Varying an antibody against a cyanobacterial DUF2949 protein

The target is a DUF2949 domain-containing protein from Cyanophyceae: MTNELQTPLLEYLRHKLAIPADALKMAVKFTEASMGSLPMVLWQYGFIDLHQLDEVLDWIDNREIHEVELSY

The starting binder is an antibody Fv: VH: EVQLVESGPALVKPTQTLTLTCSFSGFSLSTSALLLSWIRQPPGKALEWLALILTLRGYEYITYSSSLKTRLTISKDTSKSQVVLTMTNMDPVDTATYYCARVNEDPETGGKFFDLWGRGTLVTVSS VL: QPVLTQPPSASGTPGQRVTISCSGSSSNFAGLEISWYQQVPGTAPKLLIYGNNKRLSGVPDRFSGSKSATSASLAISGLQSEDEADYYCAAGPGSDNDYFVFGGGTKLTVL

Co-folded model of the target and the binder:
Amino acid sequence: MTNELQTPLLEYLRHKLAIPADALKMAVKFTEASMGSLPMVLWQYGFIDLHQLDEVLDWIDNREIHEVELSY
Amino acid sequence: EVQLVESGPALVKPTQTLTLTCSFSGFSLSTSALLLSWIRQPPGKALEWLALILTLRGYEYITYSSSLKTRLTISKDTSKSQVVLTMTNMDPVDTATYYCARVNEDPETGGKFFDLWGRGTLVTVSS
Amino acid sequence: QPVLTQPPSASGTPGQRVTISCSGSSSNFAGLEISWYQQVPGTAPKLLIYGNNKRLSGVPDRFSGSKSATSASLAISGLQSEDEADYYCAAGPGSDNDYFVFGGGTKLTVL
Repeated sequence: MTNELQTPLLEYLRHKLAIPADALKMAVKFTEASMGSLPMVLWQYGFIDLHQLDEVLDWIDNREIHEVELSY
Repeated sequence: EVQLVESGPALVKPTQTLTLTCSFSGFSLSTSALLLSWIRQPPGKALEWLALILTLRGYEYITYSSSLKTRLTISKDTSKSQVVLTMTNMDPVDTATYYCARVNEDPETGGKFFDLWGRGTLVTVSS
Repeated sequence: QPVLTQPPSASGTPGQRVTISCSGSSSNFAGLEISWYQQVPGTAPKLLIYGNNKRLSGVPDRFSGSKSATSASLAISGLQSEDEADYYCAAGPGSDNDYFVFGGGTKLTVL
């Protein structure tokens, strides 16, 4: 997860998915230690289900597409 | 109807690599979401969890049994709706029925469980 | 990672209530979610209970699950001869080292 995406992603997770701040803090630490991605770590530890994971991954993909479109 | 079918050799020699395939039938193949495990059971003995794979939107999560992780590789065949398990350096103690199973989630808690099992395939490692 | 301990055997007569325990020795057992599986000899396991106490659709209501901080139980009321099988508890998710773990299994005999 690049720094460019991490703060908007954390706000999305906190506000749209209502993930507790302590859970996000723990998941960020695990992500930094494991080469994993934050959404997968949240799913791994049961803080989000597959439907929510799909939503988050969709949000990430659309944000990356939007950034490419703006660069033209 | 949704089914899982394991396939692979019935007999392997010691030190050989085992390759098992889990094939889906009755599934919609349009979804990229896949959450499966491999489990084995030596004759007359307990179930032993081996591996888990999740694939979703081109992302992947894989984890293995800690006691066997140096010998196991799990992957999705990108050209087929199949999951492949490879286990190296087979030994007579690895003789077991090998199952693939679909993993589902409790939406309230995120807990995981095996809601659909294949019939299993017996692999005998010669002595 | 917690070891899930089950009694190796249990028995009852038709119509009785039988319980099968599943206990952990680690401090994190309270946070685990337990599922229960029935395995008739010669067949694949099948799911009975998930989320500690949630019965899979189609499983008779005489099967029930419960969990405390240190143990889980599968109860079978109105015991029937077709309930003779092996029963396994399982937990997941766990840690990255062992995402799932099974208990050792309990052989239930209907007398």

The site is mostly helical. It offers hydrophobic side chains (M40, W43, L50, L53, L57), acidic ones (D54, D58, D61) and a loop from G46 to D49. Binder residues are always labelled heavy or light here, numbered sequentially along each chain, and all others belong to the target. Every structure and binding effect below is a computational prediction, not a laboratory measurement. Each variant builds on the incumbent, the best design so far.

We begin with L to Y at heavy position 54, P to N at heavy 107 and D to T at light 96. Against the starting design, this variant is predicted to lose heavily on affinity. It yields no reliable pose. Heavy L54 rests against W43 and L50, where tyrosine may be too bulky, while the other two original residues only graze the target.

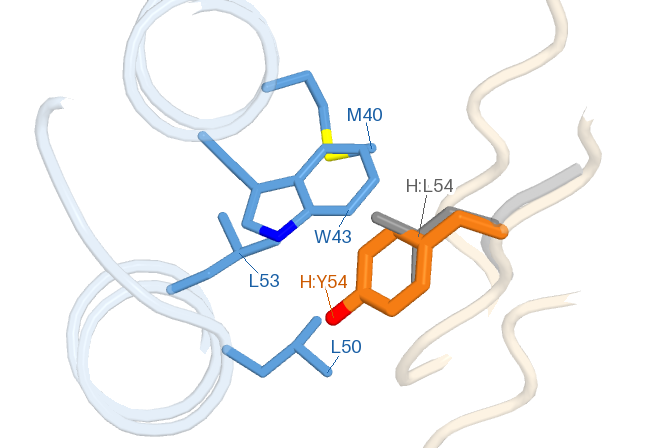
Heavy L54Y beside target M40, W43, L50 and L53, with the old side chain gray, the new one orange and the target's residues blue. These views use one predicted model apiece and draw its polar contacts as dashes; the text goes by what most predictions agree on, which may be fewer bonds.

Next come T to I at heavy 31, Y to R at heavy 59, G to L at heavy 110 and S to K at light 95. On a quick pass, the set seems to help predicted binding, and it becomes the incumbent. Heavy R59 gives up contact with M40 but trades a hydrogen bond to D61 for a salt bridge. Heavy L110 lies along G46 to D49, where glycine made no steady contact. Light K95 reaches Y45 and hydrogen-bonds to it through its own backbone, while heavy I31 stays clear of the target. Better charge pairing and wider coverage may both contribute.

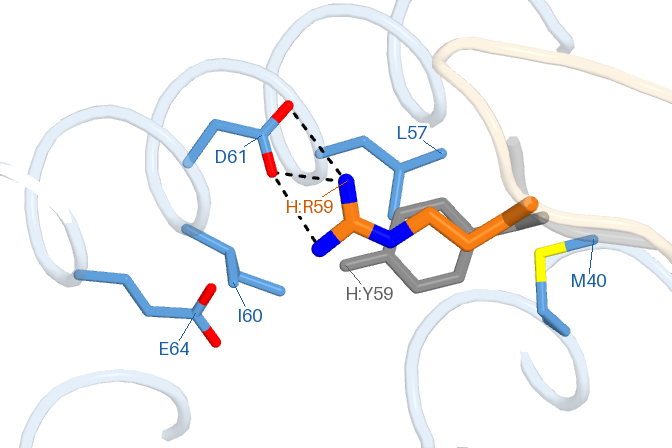
Heavy Y59R with target M40, L57, I60, D61 and E64.

The heavy chain now takes L to F at 35, Y to P at 61 and K to D at 112. This variant behaves as a badly compromised binder in the prediction. The pose shifts, with heavy F35 touching L50 instead of W43 and heavy D112 losing hold of W43. Proline at heavy 61 finds hydrophobic neighbors but cannot supply tyrosine's hydrogen bond to Q44.

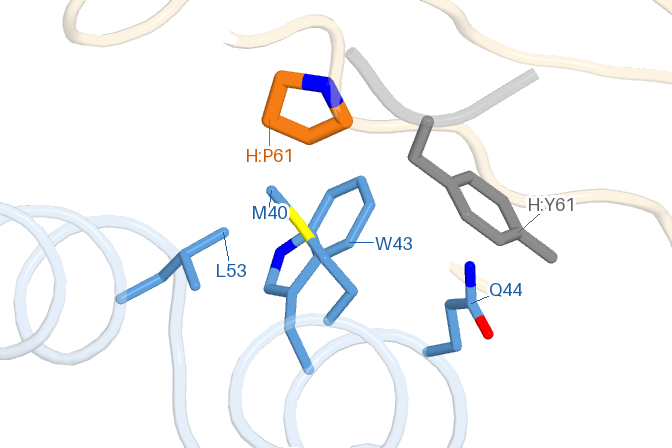
Heavy Y61P with target M40, W43, Q44 and L53.

With L to T at heavy 52, R to G at heavy 57 and Y to F at heavy 61, the binder likely ranks far below the incumbent. Glycine gives up the arginine's salt bridges to D54 and D58. Heavy R59 takes them over in a shifted pose, evidently without making up the loss. Heavy F61 leaves W43 and Q44 for M40 and L57, and heavy 52 loses its faint touch on W43.

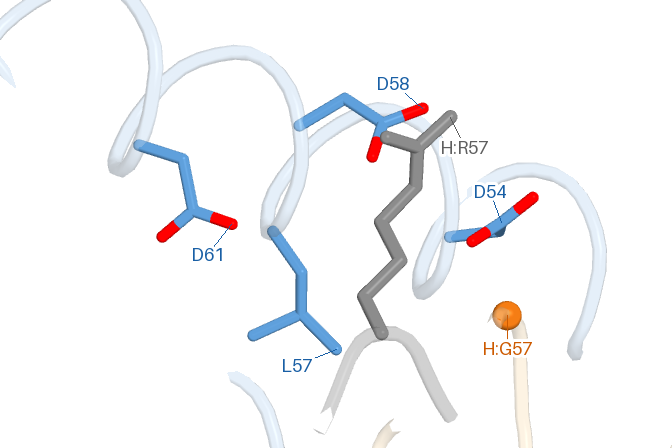
Heavy R57G with target D54, L57, D58 and D61.

Another heavy-chain variant combines L to A at 54, L to I at 56, L to A at 110 and K to R at 112. It loses to the incumbent on predicted affinity by a wide margin. Heavy A54 keeps only W43 and heavy A110 only G46, so lost hydrophobic contact is a plausible cause. Heavy I56 retains the leucine's partners, and heavy R112 even adds hydrogen bonds to the backbone of W43 and I48.

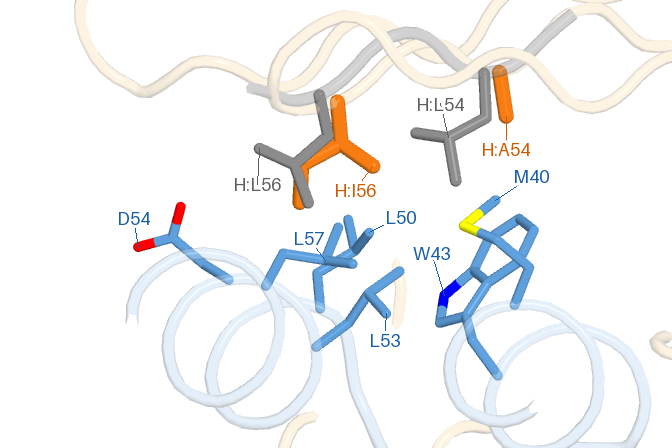
Heavy L56I and L54A with target M40, W43, L50, L53, D54 and L57.

Then come E to M at heavy 105, K to T at light 95 and Y to F at light 99. These seem to hurt binding in the model. Methionine avoids the glutamate's closeness to the like-charged D49, but forfeits hydrogen bonds to W43 and the backbone of L50, which may matter more. Light T95 also lets go of Y45, and light F99 of Q44.

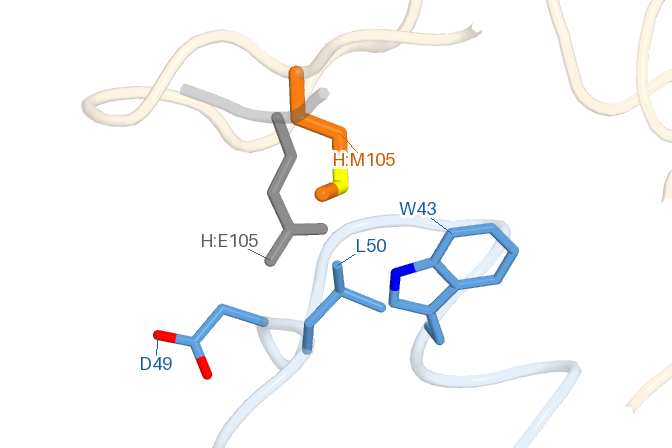
Heavy E105M with target W43, D49 and L50.

The next variant has R to E at heavy 57, Y to F at heavy 61 and K to R at heavy 112. It is modelled as a much weaker binder. No dependable pose emerges, but an acid replacing the arginine that pairs with D54 and D58 would be expected to repel both.

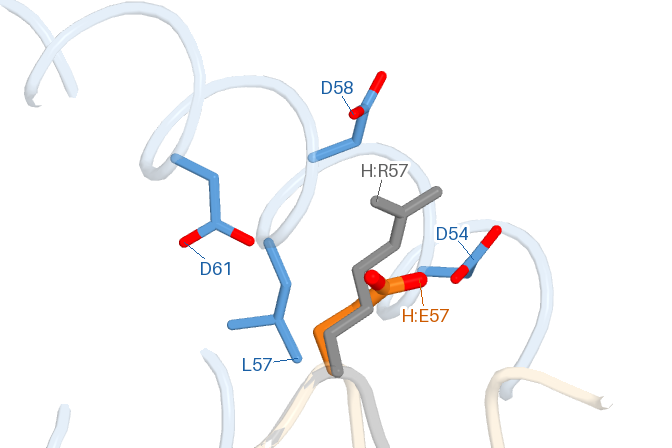
Heavy R57E, laid onto the earlier design's pose, with target D54, L57, D58 and D61.

With L to H at heavy 54, R to F at heavy 57 and K to D at light 95, the predicted binding falls far below the incumbent's. The complex is too uncertain to read. Histidine brings polarity to a spot among M40, W43 and L50, and the other swaps remove positive charge facing an acidic target. Any of these could contribute.

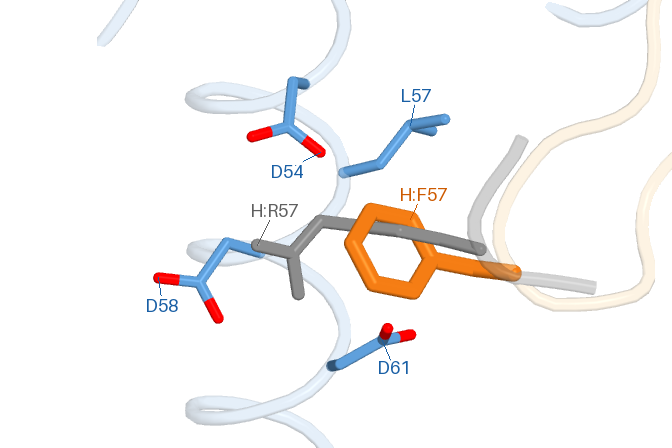
Heavy R57F, laid onto the earlier design's pose, with target D54, L57, D58 and D61.

Staying within heavy CDR2, a variant takes L to F at 56, R to W at 57 and R to K at 59. Against the incumbent, it loses badly on computed affinity. Its placement is unresolved. Lysine preserves the charge that meets D61, but tryptophan cannot salt-bridge to D54 and D58, and phenylalanine may crowd L53 and L57.

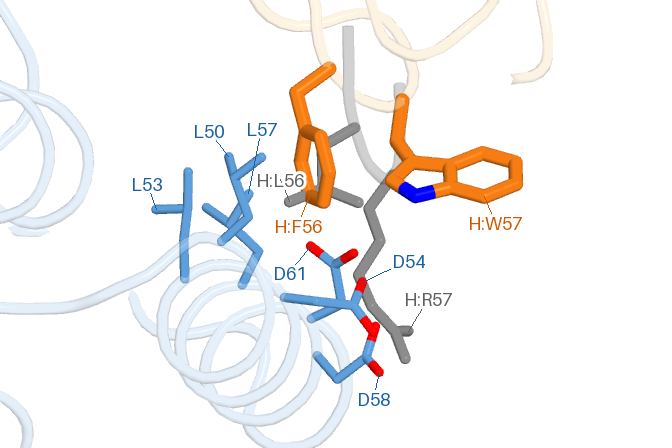
Heavy L56F and R57W with target L50, L53, D54, L57, D58 and D61.

L to F at heavy 56 and R to W at heavy 57 return, now with Y to F at heavy 61. This combination seems to hurt predicted binding severely. Again there is no trustworthy pose. Keeping heavy R59 is no rescue, which casts suspicion on the shared aromatic pair, although heavy 61 also loses its hydroxyl.

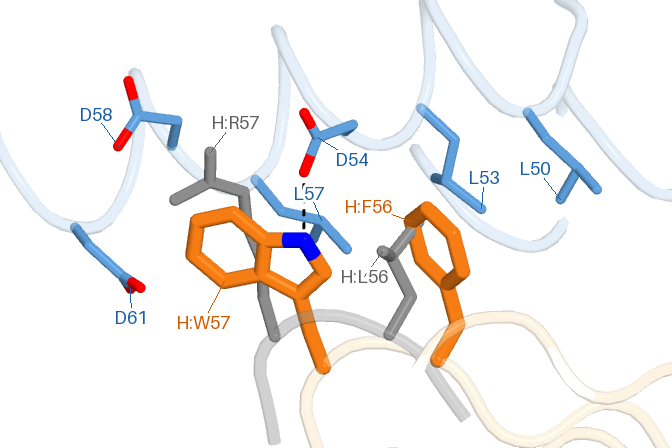
Heavy L56F and R57W with target L50, L53, D54, L57, D58 and D61.

The following swaps are L to I at heavy 54, E to R at heavy 60, L to I at heavy 110 and Y to R at light 99. The variant behaves as a far poorer binder in the model. In a shifted pose, heavy I54 loses L50 and heavy I110 loses F47, hinting that leucine's shape matters as well as its hydrophobicity. Heavy R60 finds no steady partner, and light R99 keeps Q44 but leaves W43.

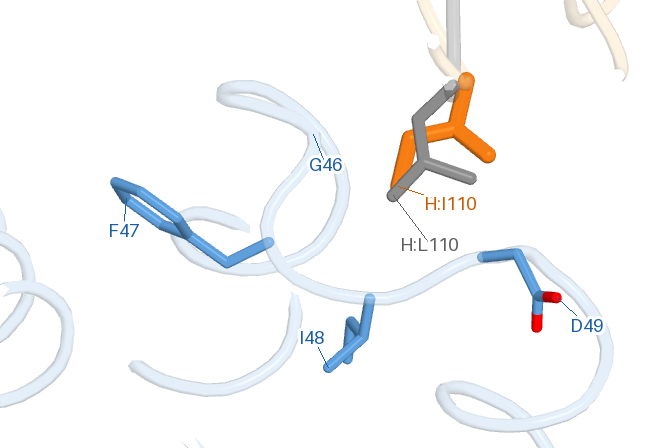
Heavy L110I with target G46, F47, I48 and D49.

With L to K at heavy 35, E to I at heavy 105 and L to Q at heavy 110, the binder likely ranks far beneath the incumbent. No pose can be assigned with confidence. The swaps invert the existing chemistry, putting charged or polar groups where leucines meet W43 and the loop, and a hydrocarbon where glutamate accepts hydrogen bonds.

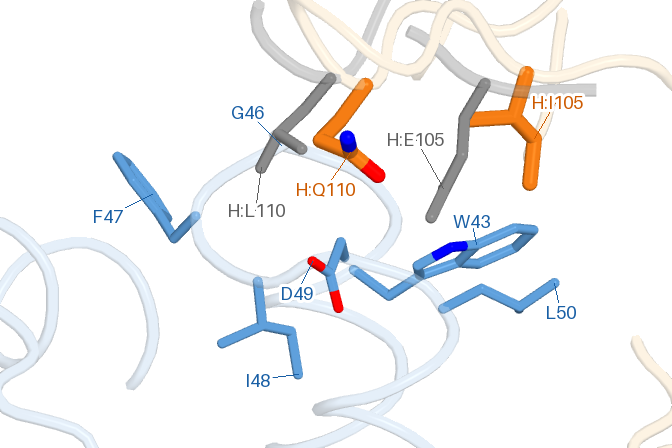
Heavy L110Q and E105I with target W43, G46, F47, I48, D49 and L50.

Back in heavy CDR2, the swaps are L to I at 56, R to K at 59 and Y to R at 61. The incumbent wins comfortably on predicted affinity. Heavy K59 still salt-bridges to D61, but the pose moves: heavy I56 loses L53 and L57, and heavy R61 abandons W43 and Q44 for M40 and L57. Preserving the charge pair appears insufficient when the packing around it changes.

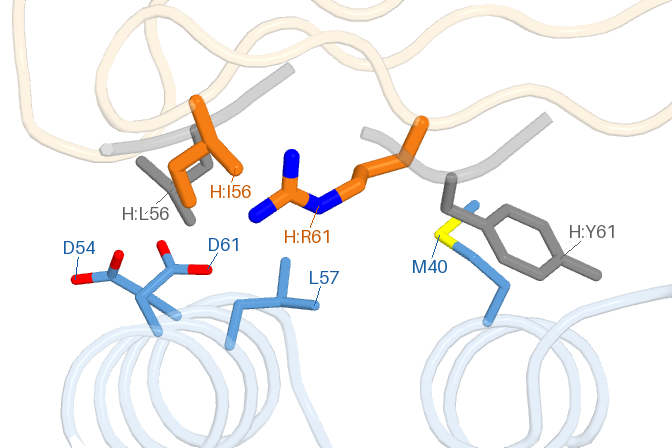
Heavy Y61R and L56I, with the old binder laid onto the new pose, beside target M40, D54, L57 and D61.

Next are L to F at heavy 35, Y to D at heavy 61 and E to N at heavy 105. A quick pass predicts a large loss of binding. The model settles on no clear pose. All three original residues touch W43, so its surroundings are probably disturbed, and aspartate offers little of the tyrosine's packing surface.

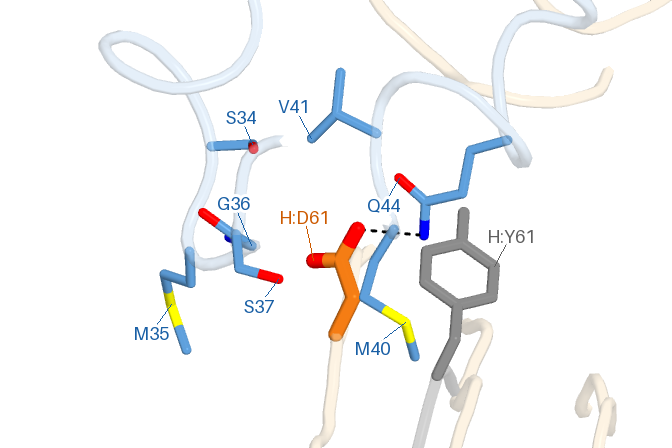
Heavy Y61D with target S34, M35, G36, S37, M40, V41 and Q44.

Now take L to V at heavy 35, E to D at heavy 105 and Y to E at light 99. This variant behaves as an improved binder in the prediction and becomes the incumbent. Heavy V35 touches L50 as well as W43, and heavy D105 keeps the glutamate's hydrogen bonds despite remaining near D49. Heavy L52 gains W43, and heavy L54 trades L50 for L53. Meanwhile light E99 makes no steady contact, and heavy Y61 loses its hydrogen bond to Q44. Shorter side chains may let the surfaces settle together better, but the contacts do not fully explain the gain.

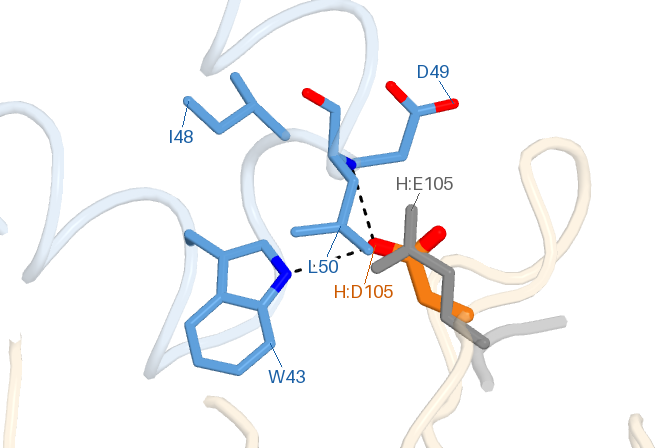
Heavy E105D with target W43, I48, D49 and L50.

On that design, a variant makes I to L at heavy 31, L to Y at heavy 52, R to Y at heavy 57 and G to W at light 94. It likely ranks far below the incumbent as a binder. Its pose is unreliable. In the incumbent, heavy I31 now reaches L50, H51 and D54, so even that modest swap could matter. The new rings may crowd W43 and Q44 to G46, and heavy 57 again loses its charge.

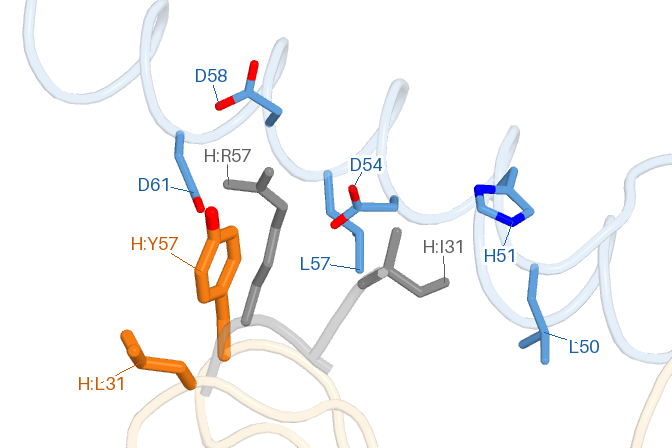
Heavy R57Y and I31L, laid onto the earlier design's pose, with target L50, H51, D54, L57, D58 and D61.

Another combines I to L at heavy 31, D to P at heavy 105, K to R at heavy 112 and P to T at light 93. Against the incumbent, it is predicted to lose sharply on affinity. No credible complex appears. Proline cannot make the aspartate's side-chain hydrogen bonds. The other swaps may unsettle heavy K112's hydrogen bonds to the backbone of W43 and Q44, or light P93's contact with Q44.

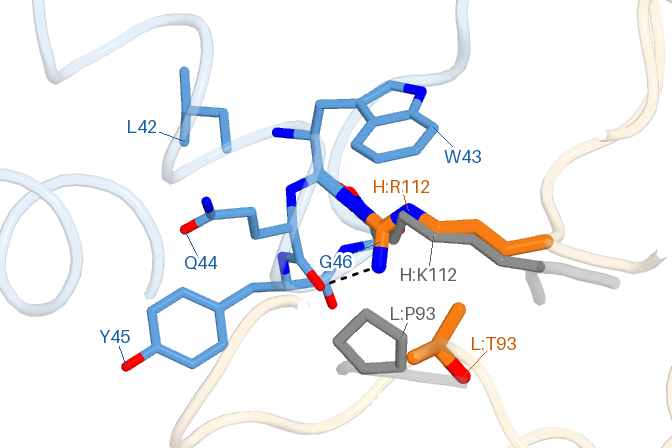
Heavy K112R and light P93T with target L42, W43, Q44, Y45 and G46.

The heavy chain then takes R to G at 59, L to R at 110 and K to Y at 112. These seem to hurt modelled binding greatly. With no firm pose, only the old contacts offer clues: the swaps remove the salt-bridge partner of D61, the leucine covering the loop, and the lysine that bonds to the target's backbone.

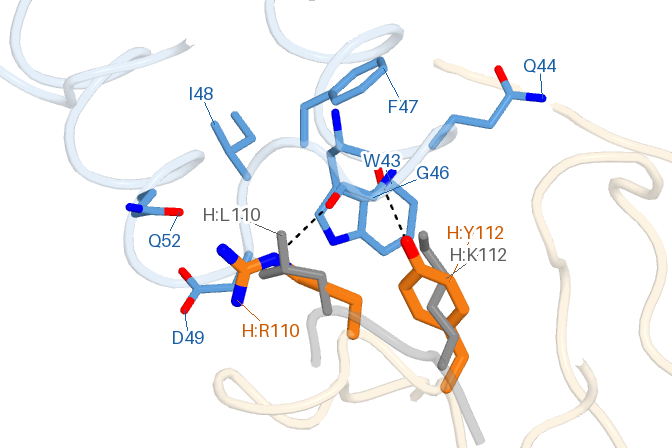
Heavy L110R and K112Y with target W43, Q44, G46, F47, I48, D49 and Q52.

The best design overall carries heavy T31I, L35V, Y59R, E105D and G110L, with light S95K and Y99E: VH: EVQLVESGPALVKPTQTLTLTCSFSGFSLSISALVLSWIRQPPGKALEWLALILTLRGREYITYSSSLKTRLTISKDTSKSQVVLTMTNMDPVDTATYYCARVNDDPETLGKFFDLWGRGTLVTVSS VL: QPVLTQPPSASGTPGQRVTISCSGSSSNFAGLEISWYQQVPGTAPKLLIYGNNKRLSGVPDRFSGSKSATSASLAISGLQSEDEADYYCAAGPGKDNDEFVFGGGTKLTVL

It is predicted to bind far better than the start, with moderate confidence in its interface. Because swaps always come in groups, none can take sole credit or blame.

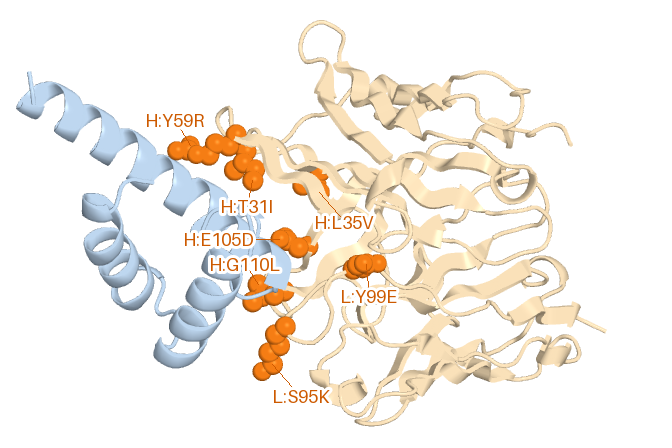
The whole final complex, with the target pale blue, the binder pale orange and the side chains that differ from the start as orange spheres.

The predictions favor a binder that surrounds W43 and its hydrophobic neighbors with aliphatic side chains: valine at heavy 35 and leucines at heavy 52, 54 and 56, with heavy I31 beside L50 and H51. Tyrosine at heavy 61 covers M40, W43 and Q44, and leucine at heavy 110 covers the G46 to D49 loop. The acidic patch suits arginines, at heavy 57 for D54 and D58 and at heavy 59 for D61. Heavy 105 suits an acid, aspartate in the best design, that hydrogen-bonds to W43 and the backbone of L50. Heavy K112 bonds to the backbone of W43 and Q44, and light K95 and light D98 hold Y45, while light 99 need not touch the target.

The predictions argue against removing the charge at heavy 57, putting aromatic or polar groups in place of the interface leucines, and making heavy 105 nonpolar. Even conservative swaps, such as leucine to isoleucine or tyrosine to phenylalanine at heavy 61, appear only in variants predicted to bind far worse, so this site seems to ask for matching shape as well as matching chemistry.